Editing a minibinder against an ATP-dependent DNA ligase family protein

The binder covered a patch of the target where a helix and the loop after it lay beside short stretches of strand. The patch mixed exposed hydrophobic side chains with polar and positively charged ones. The target was an ATP-dependent DNA ligase family profile domain-containing protein, possibly just one domain of it, and the binder was a helical miniprotein of 88 residues.

Target sequence: MARKPTARSEFVMFDVVYEDGSQRSNRKVDADLLGGLDGDEPARAAIMEQDRAISEKSGLPPLNIKTIKRSGK

Starting binder sequence: SRKKRLIKEVLRLVLERYPGSANRIRDARAVLNEIDRMSERQLRAAIEIAATDMIAAAINASPNEKGFDPDLLTRYAQRALRIAAMPQ

Backbone model:
């Protein structure tokens, strides 16, 4: 069981558009993943992992991500 | 219909049990408002969307969020999905 770090638990919210045209705005990505040379590319993988976890619990196949962007702008 | 009645019961419990999550489970309320007008295909699609949001809310829940049991929310989502998949 892991404790959250007290000083660096920041998240960036993403809007996701899926290939079927559906959209979600409630995907959190750990800000620590986004500080490197690849910009927001790690966010796609993180969101796919969340969607895989959702798929396992729902029994529904995960949707294919079309685009992502940071929420708010 | 009997399927719609069972789904209404599940979604009402979710909305009563998780009032602090209203924005995160907004699709559940939307389903309740429209369910009597939905075809079978529409109902199944709407429940798949709402259940996905409920499970996402459970996975993303903050620790110590008052009145929030993520495992129970996930079980409600799974029950709604099972009912929506029933024949009829």
């Amino acid at each position: 069981m892991a404790r959250k770090p007290t000083a660096r638990s920041e998240f960036v919210m993403f809007d996701v558009v899926y290939e079927d045209g559906s959209q979600r705005s409630n995907r959190k990505v750990d800000a620590d993943l986004l500080g490197g040379l690849d910009g927001d590319e790690p966010a796609r993988a993180a969101i796919m992992e969340q969607d895989r976890a959702i798929s396992e619990k729902s029994g529904l196949p995960p949707l294919n991500i079309k685009t992502i962007k940071r929420s708010g702008k | 219909s009997r399927k719609k009645r069972l789904i209404k019961e599940v979604l009402r419990l979710v909305l009563e049990r998780y009032p602090g999550s209203a924005n995160r489970i907004r699709d559940a309320r939307a389903v309740l408002n429209e369910i009597d007008r939905m075809s079978e295909r529409q109902l199944r699609a709407a429940i798949e969307i709402a259940a996905t949001d409920m499970i996402a809310a459970a996975i993303n829940a903050s620790p110590n969020e008052k009145g929030f049991d993520p495992d129970l929310l996930t079980r409600y989502a799974q029950r709604a999905l099972r009912i929506a998949a029933m024949p009829q």

All structures, and all judgments of whether an edit helped or hurt binding, were computed rather than measured.

At the start, binder helix 3 laid T52, I55 and I59 against the target helix, together covering target A53, I54, K57 and S58. Binder E48 rested on target L60, binder I49 lay on target R24, and binder N60 made a backbone hydrogen bond to target K28. From binder helix 4, T74 touched target K57, Q78 hydrogen-bonded to that lysine's backbone, and L81 met target S58. Each design below was made from, and compared with, the best one so far, called the parent.

I49V/I59R was predicted to be strongly unfavorable for binding. The design could not be placed on the target with confidence, so its contacts were unknown. Binder I59 had lain against target A53, I54 and K57, and arginine there may have brought positive charge into a largely nonpolar contact beside a lysine. Valine also shortened the side chain that had reached target R24.

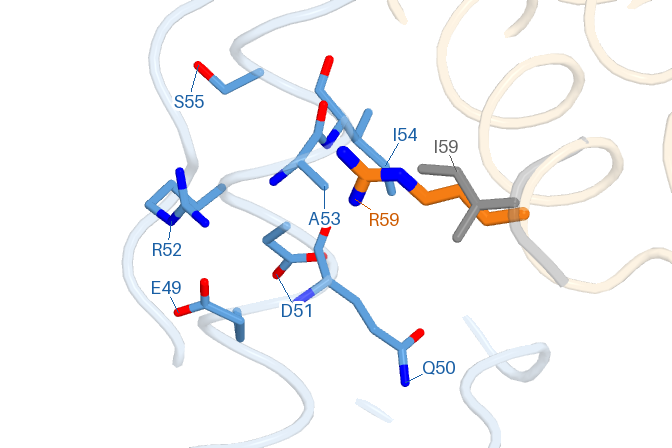
I59R laid onto the parent's pose near target Q50, A53 and I54, with the old side chain gray, the new one orange and target residues blue. The close-ups each come from a single predicted structure, whose polar contacts are dashed; the text goes by what most predictions agree on, which may be fewer bonds.

E48L/I59F/Q78R was expected to make the binder hold the target far less well. No reliable pose emerged. Phenylalanine kept binder position 59 hydrophobic, but its ring may have fitted the target helix poorly. Arginine at binder position 78 also put a positive charge where glutamine had bonded to the backbone of target K57.

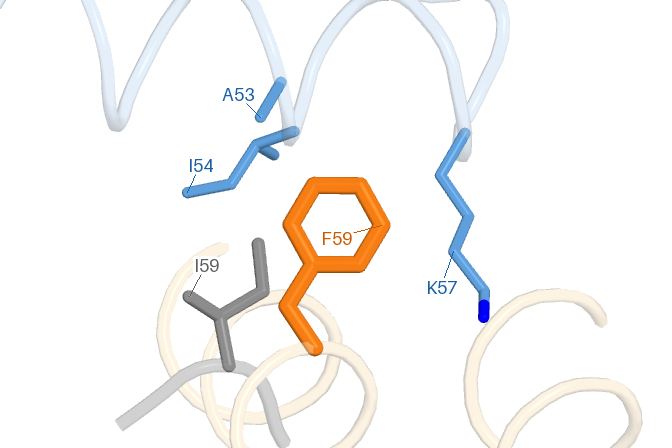
I59F beside target A53, I54 and K57.

Relative to the parent, E48H/Q78M/L81I was predicted to bind much worse. Its placement was uncertain, but all the edited residues had faced the end of the target helix or the loop beyond, at K57, S58 and L60. Methionine could not donate the hydrogen bond of binder Q78, which was one plausible cost.

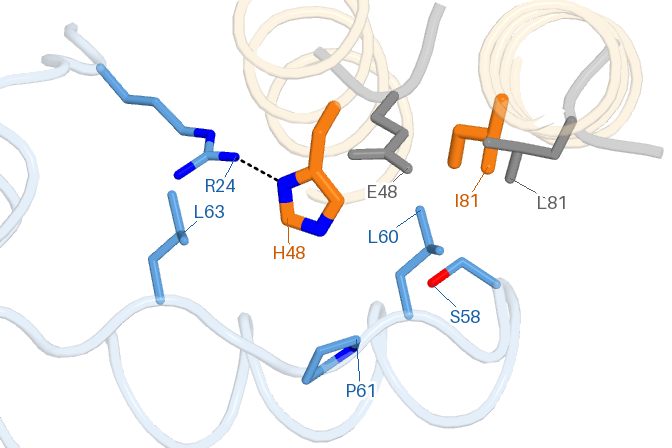
E48H/L81I near target R24, S58 and L60.

Per the model, E48W/D53Q probably lowered affinity sharply. There was no dependable complex to inspect. Tryptophan added considerable bulk where binder E48 had met target L60. Binder D53 had only grazed target R24 and N26, but removing its negative charge may have mattered beside such a basic stretch.

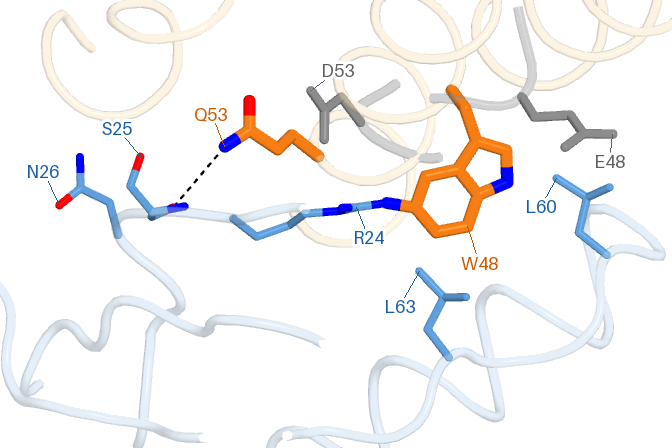
E48W/D53Q near target R24, S25, N26 and L60.

I55H/S62W was computed to be highly unfavorable for binding, and it left the pose unresolved. Binder I55 had nestled among target I54, K57 and S58, where a polar ring was perhaps a poor substitute for an aliphatic chain. Binder S62 had sat in a loop without lasting target contact, though an effect of tryptophan there could not be excluded.

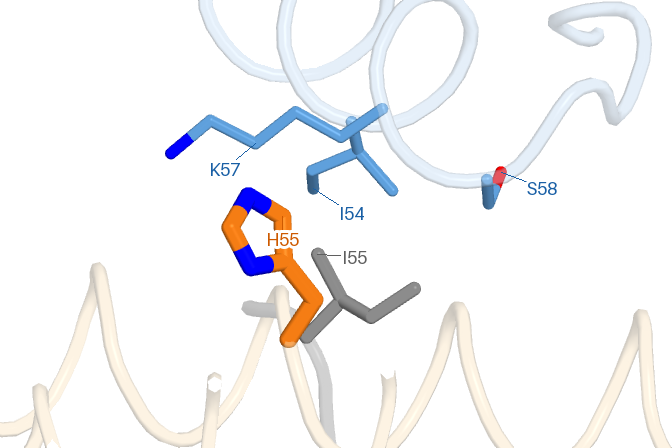
I55H beside target I54, K57 and S58.

I55Y/A56M/N60T made the binder a worse partner in the prediction, with no trustworthy pose. Binder A56 had brushed target N26, R27 and I54, so enlarging both it and its neighbor I55 may have crowded the interface. The bond from binder N60 to target K28 involved backbone, which made the effect of threonine harder to infer.

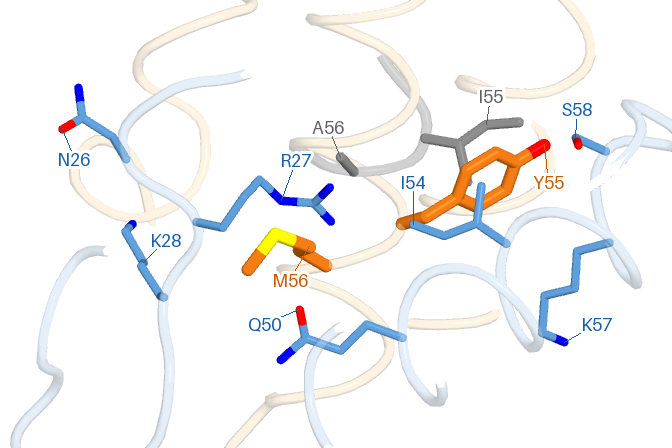
I55Y/A56M near target N26, R27, I54 and K57.

Compared with the parent, I49M/D53P/T74R was expected to bind far worse. The model could not settle on a complex. Proline lacks a backbone amide hydrogen and probably disturbed binder helix 3. In addition, binder R74 put a positive charge near target K57, and binder M49 changed the shape offered to target R24.

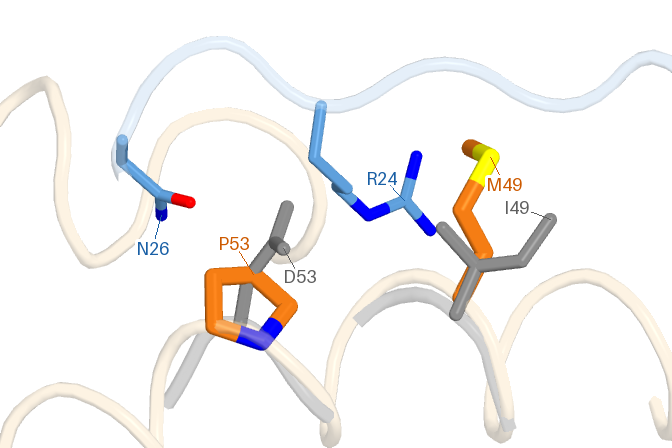
I49M/D53P laid onto the parent's pose near target R24 and N26.

According to the model, I55L/I59K probably weakened affinity greatly. Without a credible pose, only the old contacts offered clues. Both binder isoleucines had touched target I54 and K57. Lysine, like arginine earlier, may have been repelled by K57, although the different branching of leucine could also have spoiled the fit.

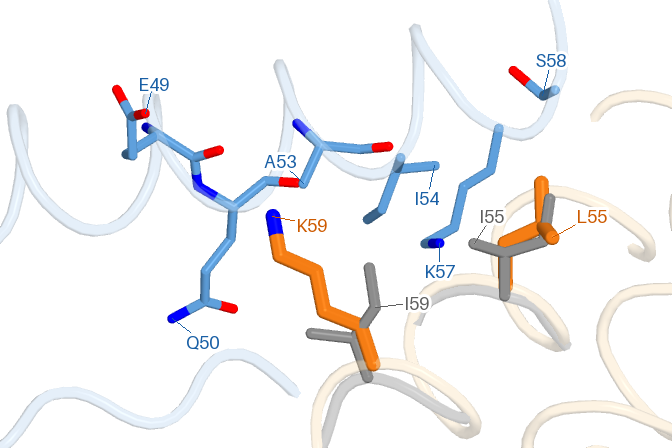
I55L/I59K laid onto the parent's pose near target A53, I54, K57 and S58.

D27K/E48S/N60S was predicted to be unfavorable for binding, and its position on the target was unclear. The serines shortened binder side chains near target L60 and K28, possibly leaving less surface to pack. Binder D27, in helix 2, had made no stable contact, but reversing its charge made the binder more positive against a basic patch.

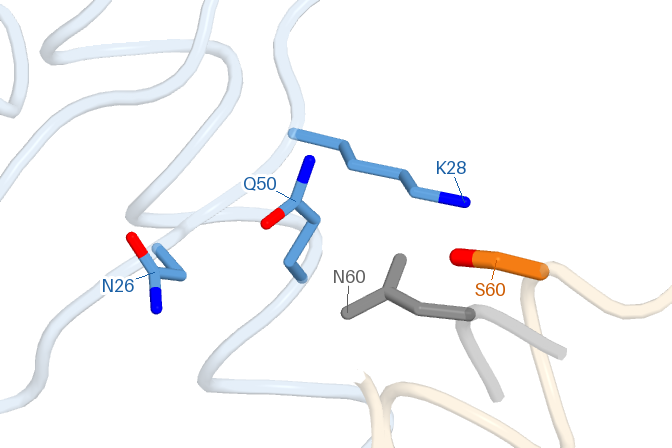
N60S near target N26, K28 and Q50.

P19A/D27S/T74I was expected to make the binder hold the target far better, and this design became the parent. Binder I74 lay against target K57 as threonine had, and its larger nonpolar surface plausibly suited the hydrocarbon stem of the lysine. Binder positions 19 and 27 stayed off the target. Elsewhere, binder Y18 gained a hydrogen bond to target N26, binder I49 reached target S22, and binder D53 bonded to the backbone of target S25. The binder thus seemed better seated along the strand region, though no single edit could be credited.

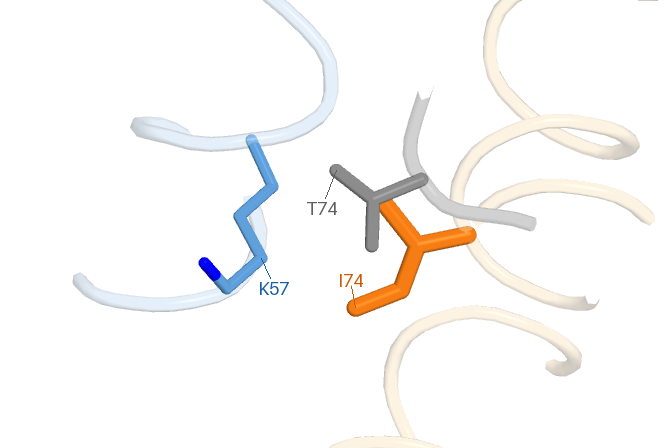
T74I beside target K57.

Relative to this new parent, E48Q/A57G/Q78M was predicted to bind much worse. No reliable placement was found. Binder A57 had rested on target N26, and glycine both removed that methyl group and may have loosened helix 3. Methionine again removed the donor to the target K57 backbone, while glutamine neutralized the binder side chain next to target L60.

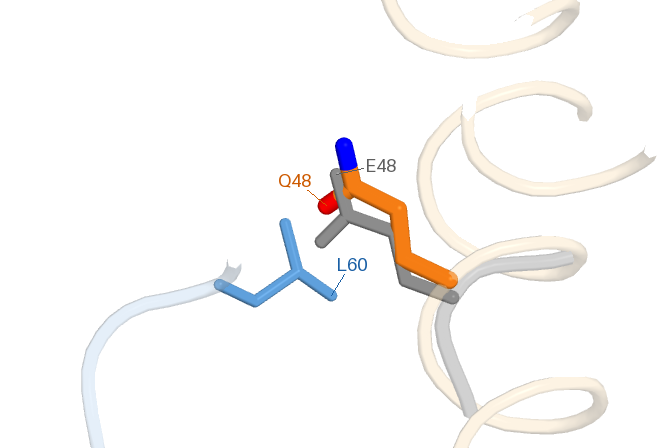
E48Q laid onto the parent's pose beside target L60.

Per the model, A22G/K66P probably lowered affinity. Neither binder position had a lasting target contact before or after, so the contacts did not explain the result. Glycine in helix 2 or proline in a loop might have altered the binder's own shape.

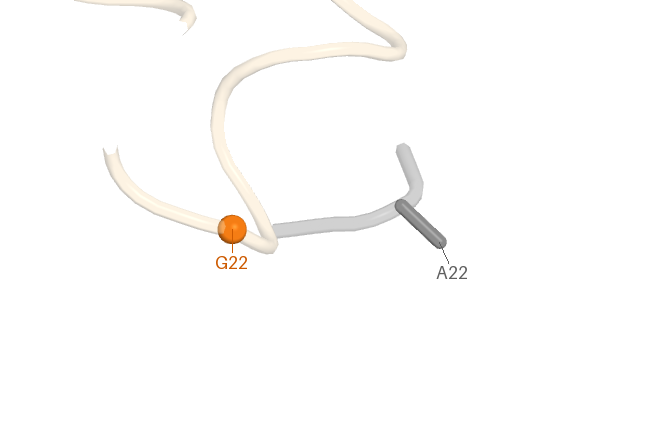
A22G with the parent laid onto the new pose and no target residue close enough to draw.

E48K/I49L/S62T was computed to be strongly unfavorable for binding. Binder K48 only grazed target L60, and binder L49 just brushed target S22, whereas isoleucine had packed against both S22 and R24. Binder T62 remained at the fringe of target K28. The losses spread, as binder Y18 gave up its bond to target N26 and binder D53 lost its packing on target R24 and its bond to the S25 backbone. This suggested that the early part of helix 3 helped to position the neighboring polar contacts.

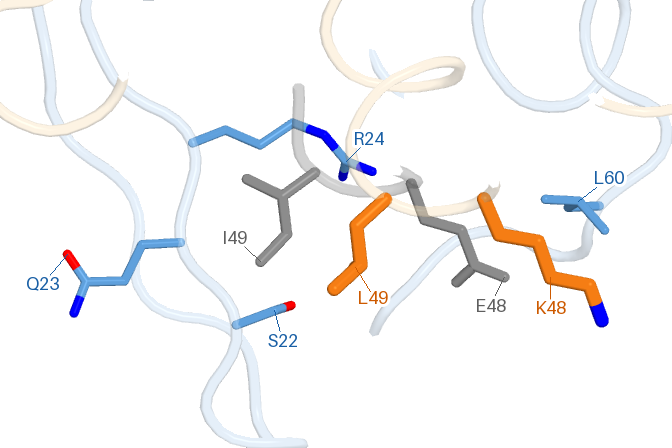
E48K/I49L near target S22, Q23, R24 and L60.

T52V/I74W made the binder a much poorer partner in the prediction, and no convincing pose remained. Binder T52 had packed against target I54 while hydrogen-bonding to target R24. Valine has nearly the same shape but lacks the hydroxyl for such a bond. Tryptophan may also have been too bulky for the site beside target K57.

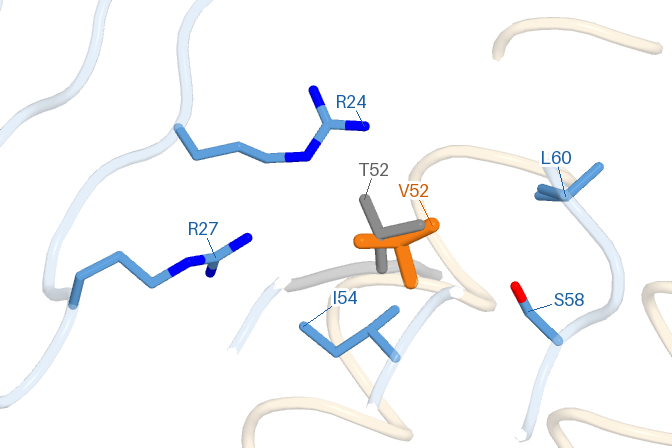
T52V near target R24, R27 and I54.

Against the parent, D53E/Q78I was expected to bind far worse. The new contacts could not be established. In the parent, binder D53 had packed on target R24 and S25, made backbone-mediated hydrogen bonds with S25 and N26, and formed a salt bridge with R27. Glutamate kept the charge, but its extra length may have upset that geometry. Isoleucine, meanwhile, could not replace the bond from binder Q78 to target K57.

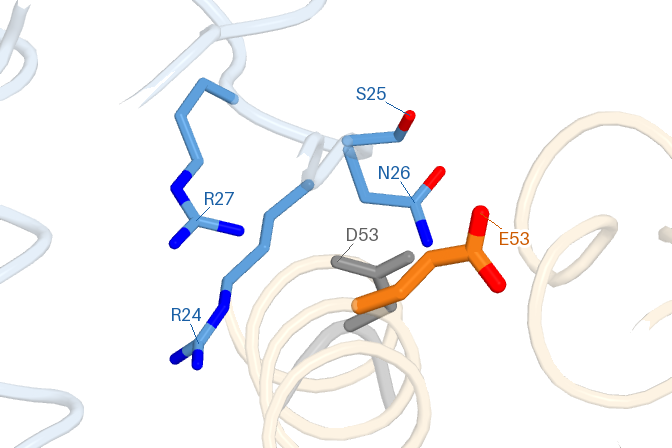
D53E laid onto the parent's pose near target R24, S25, N26 and R27.

By the model's estimate, R24E/I49K/A57V probably reduced affinity. Binder position 24 traded packing and a hydrogen bond at target S25 for a bond to N26. Binder K49 bonded to the backbone of target Q23 instead of packing on S22 and R24, and binder V57 no longer rested on target N26. Binder Y18 and D53 also lost their bonds to target N26 and S25, respectively. The new hydrogen bonds apparently did not repay what was displaced.

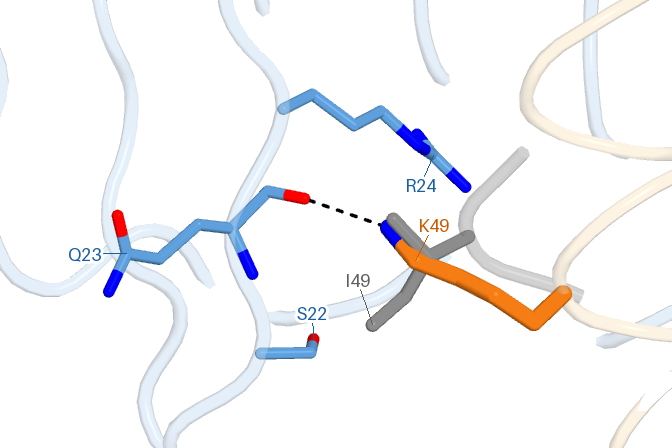
I49K beside target S22, Q23 and R24.

R24T/A56D was predicted to be unfavorable for binding. Binder D56 formed a salt bridge with target R27 and still touched I54, but the pose shifted. Although binder T52 gained packing on target R24, binder T24 lost touch with target S25, binder Y18 lost its bond to target N26, and binder I49 came away from target S22 and R24. An attractive charge pair may have come at the price of the wider fit.

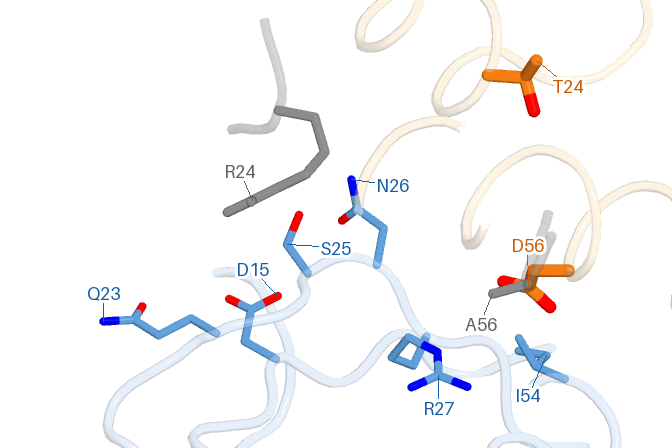
R24T/A56D near target S25, N26, R27 and I54.

Q42E/A80L was expected to make the binder grip the target far better, and this design became the parent. Neither position made steady target contact before or after, so any explanation was indirect. Leucine may have improved the packing of binder helix 4, and glutamate in helix 3 may have complemented the target's positive charge from a distance. Binder R24 gained a backbone hydrogen bond to target N26 as binder Y18 lost its bond there, and binder I59 gained packing on target Q50.

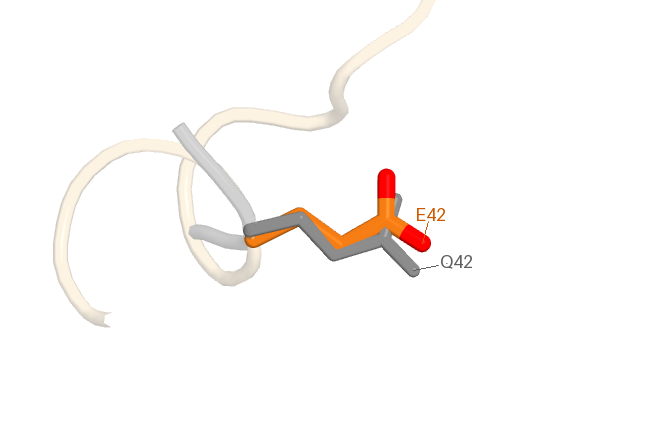
Q42E, with no target residue close enough to draw.

Relative to that parent, R24F/I49S/M86Q was predicted to bind much worse. Binder F24 did not keep the bond to target N26, and binder S49 replaced packing on target S22 and R24 with a hydrogen bond to that arginine. Binder position 86, in a loop, stayed off the target. Binder T52 also lost its bond to target R24, and binder D53 lost its hold on target S25. As with lysine, a polar residue at position 49 seemed a poor exchange for isoleucine, though it was never tested alone.

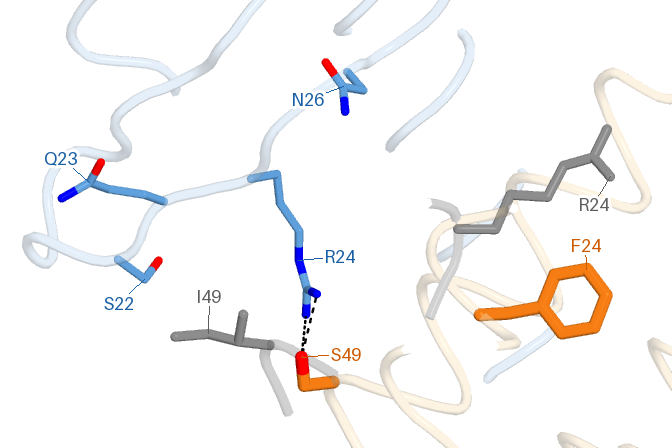
R24F/I49S near target S22, Q23, R24 and N26.

The best design overall carried P19A/D27S/Q42E/T74I/A80L and was predicted to bind far better than the start, with a confidently modeled interface.

Final binder sequence: SRKKRLIKEVLRLVLERYAGSANRIRSARAVLNEIDRMSERELRAAIEIAATDMIAAAINASPNEKGFDPDLLIRYAQRLLRIAAMPQ

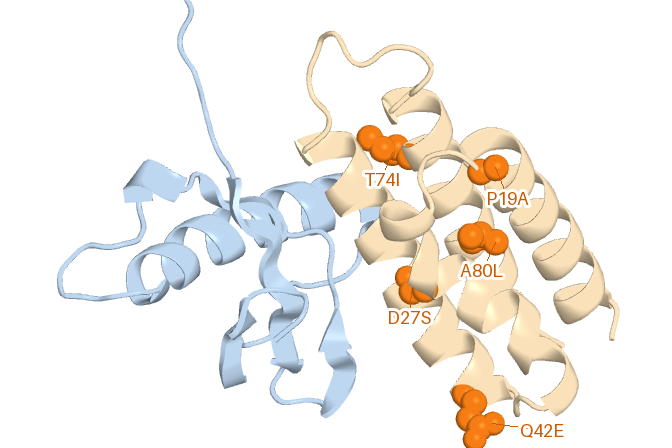
The whole final complex, with the target pale blue, the binder pale orange and the side chains that differ from the start as orange spheres.

Against the target helix, the predictions favored aliphatic side chains of moderate size: binder I55 on target I54, K57 and S58, binder I59 on Q50, binder I74 on K57, and binder L81 on S58 and L60. They also favored keeping binder E48 against target L60 and binder Q78 as a donor to the target K57 backbone. Along the strand region, they favored binder I49 on target S22 and R24, the hydroxyl of binder T52 at target R24, and the short acidic binder D53 at target S25 and R27. Small alanines at binder positions 56 and 57 sat close to target N26, with binder R24 and N60 adding hydrogen bonds there.

The predictions disfavored designs that put positive charge or large rings at binder positions 59 and 74, rings at 55, proline or glycine in helix 3, or a new polar bond in place of existing packing. Because edits always came in groups, each of these preferences was an inference. Both predicted gains came from designs that left the contact face of helix 3 intact and made most or all of their edits away from the interface.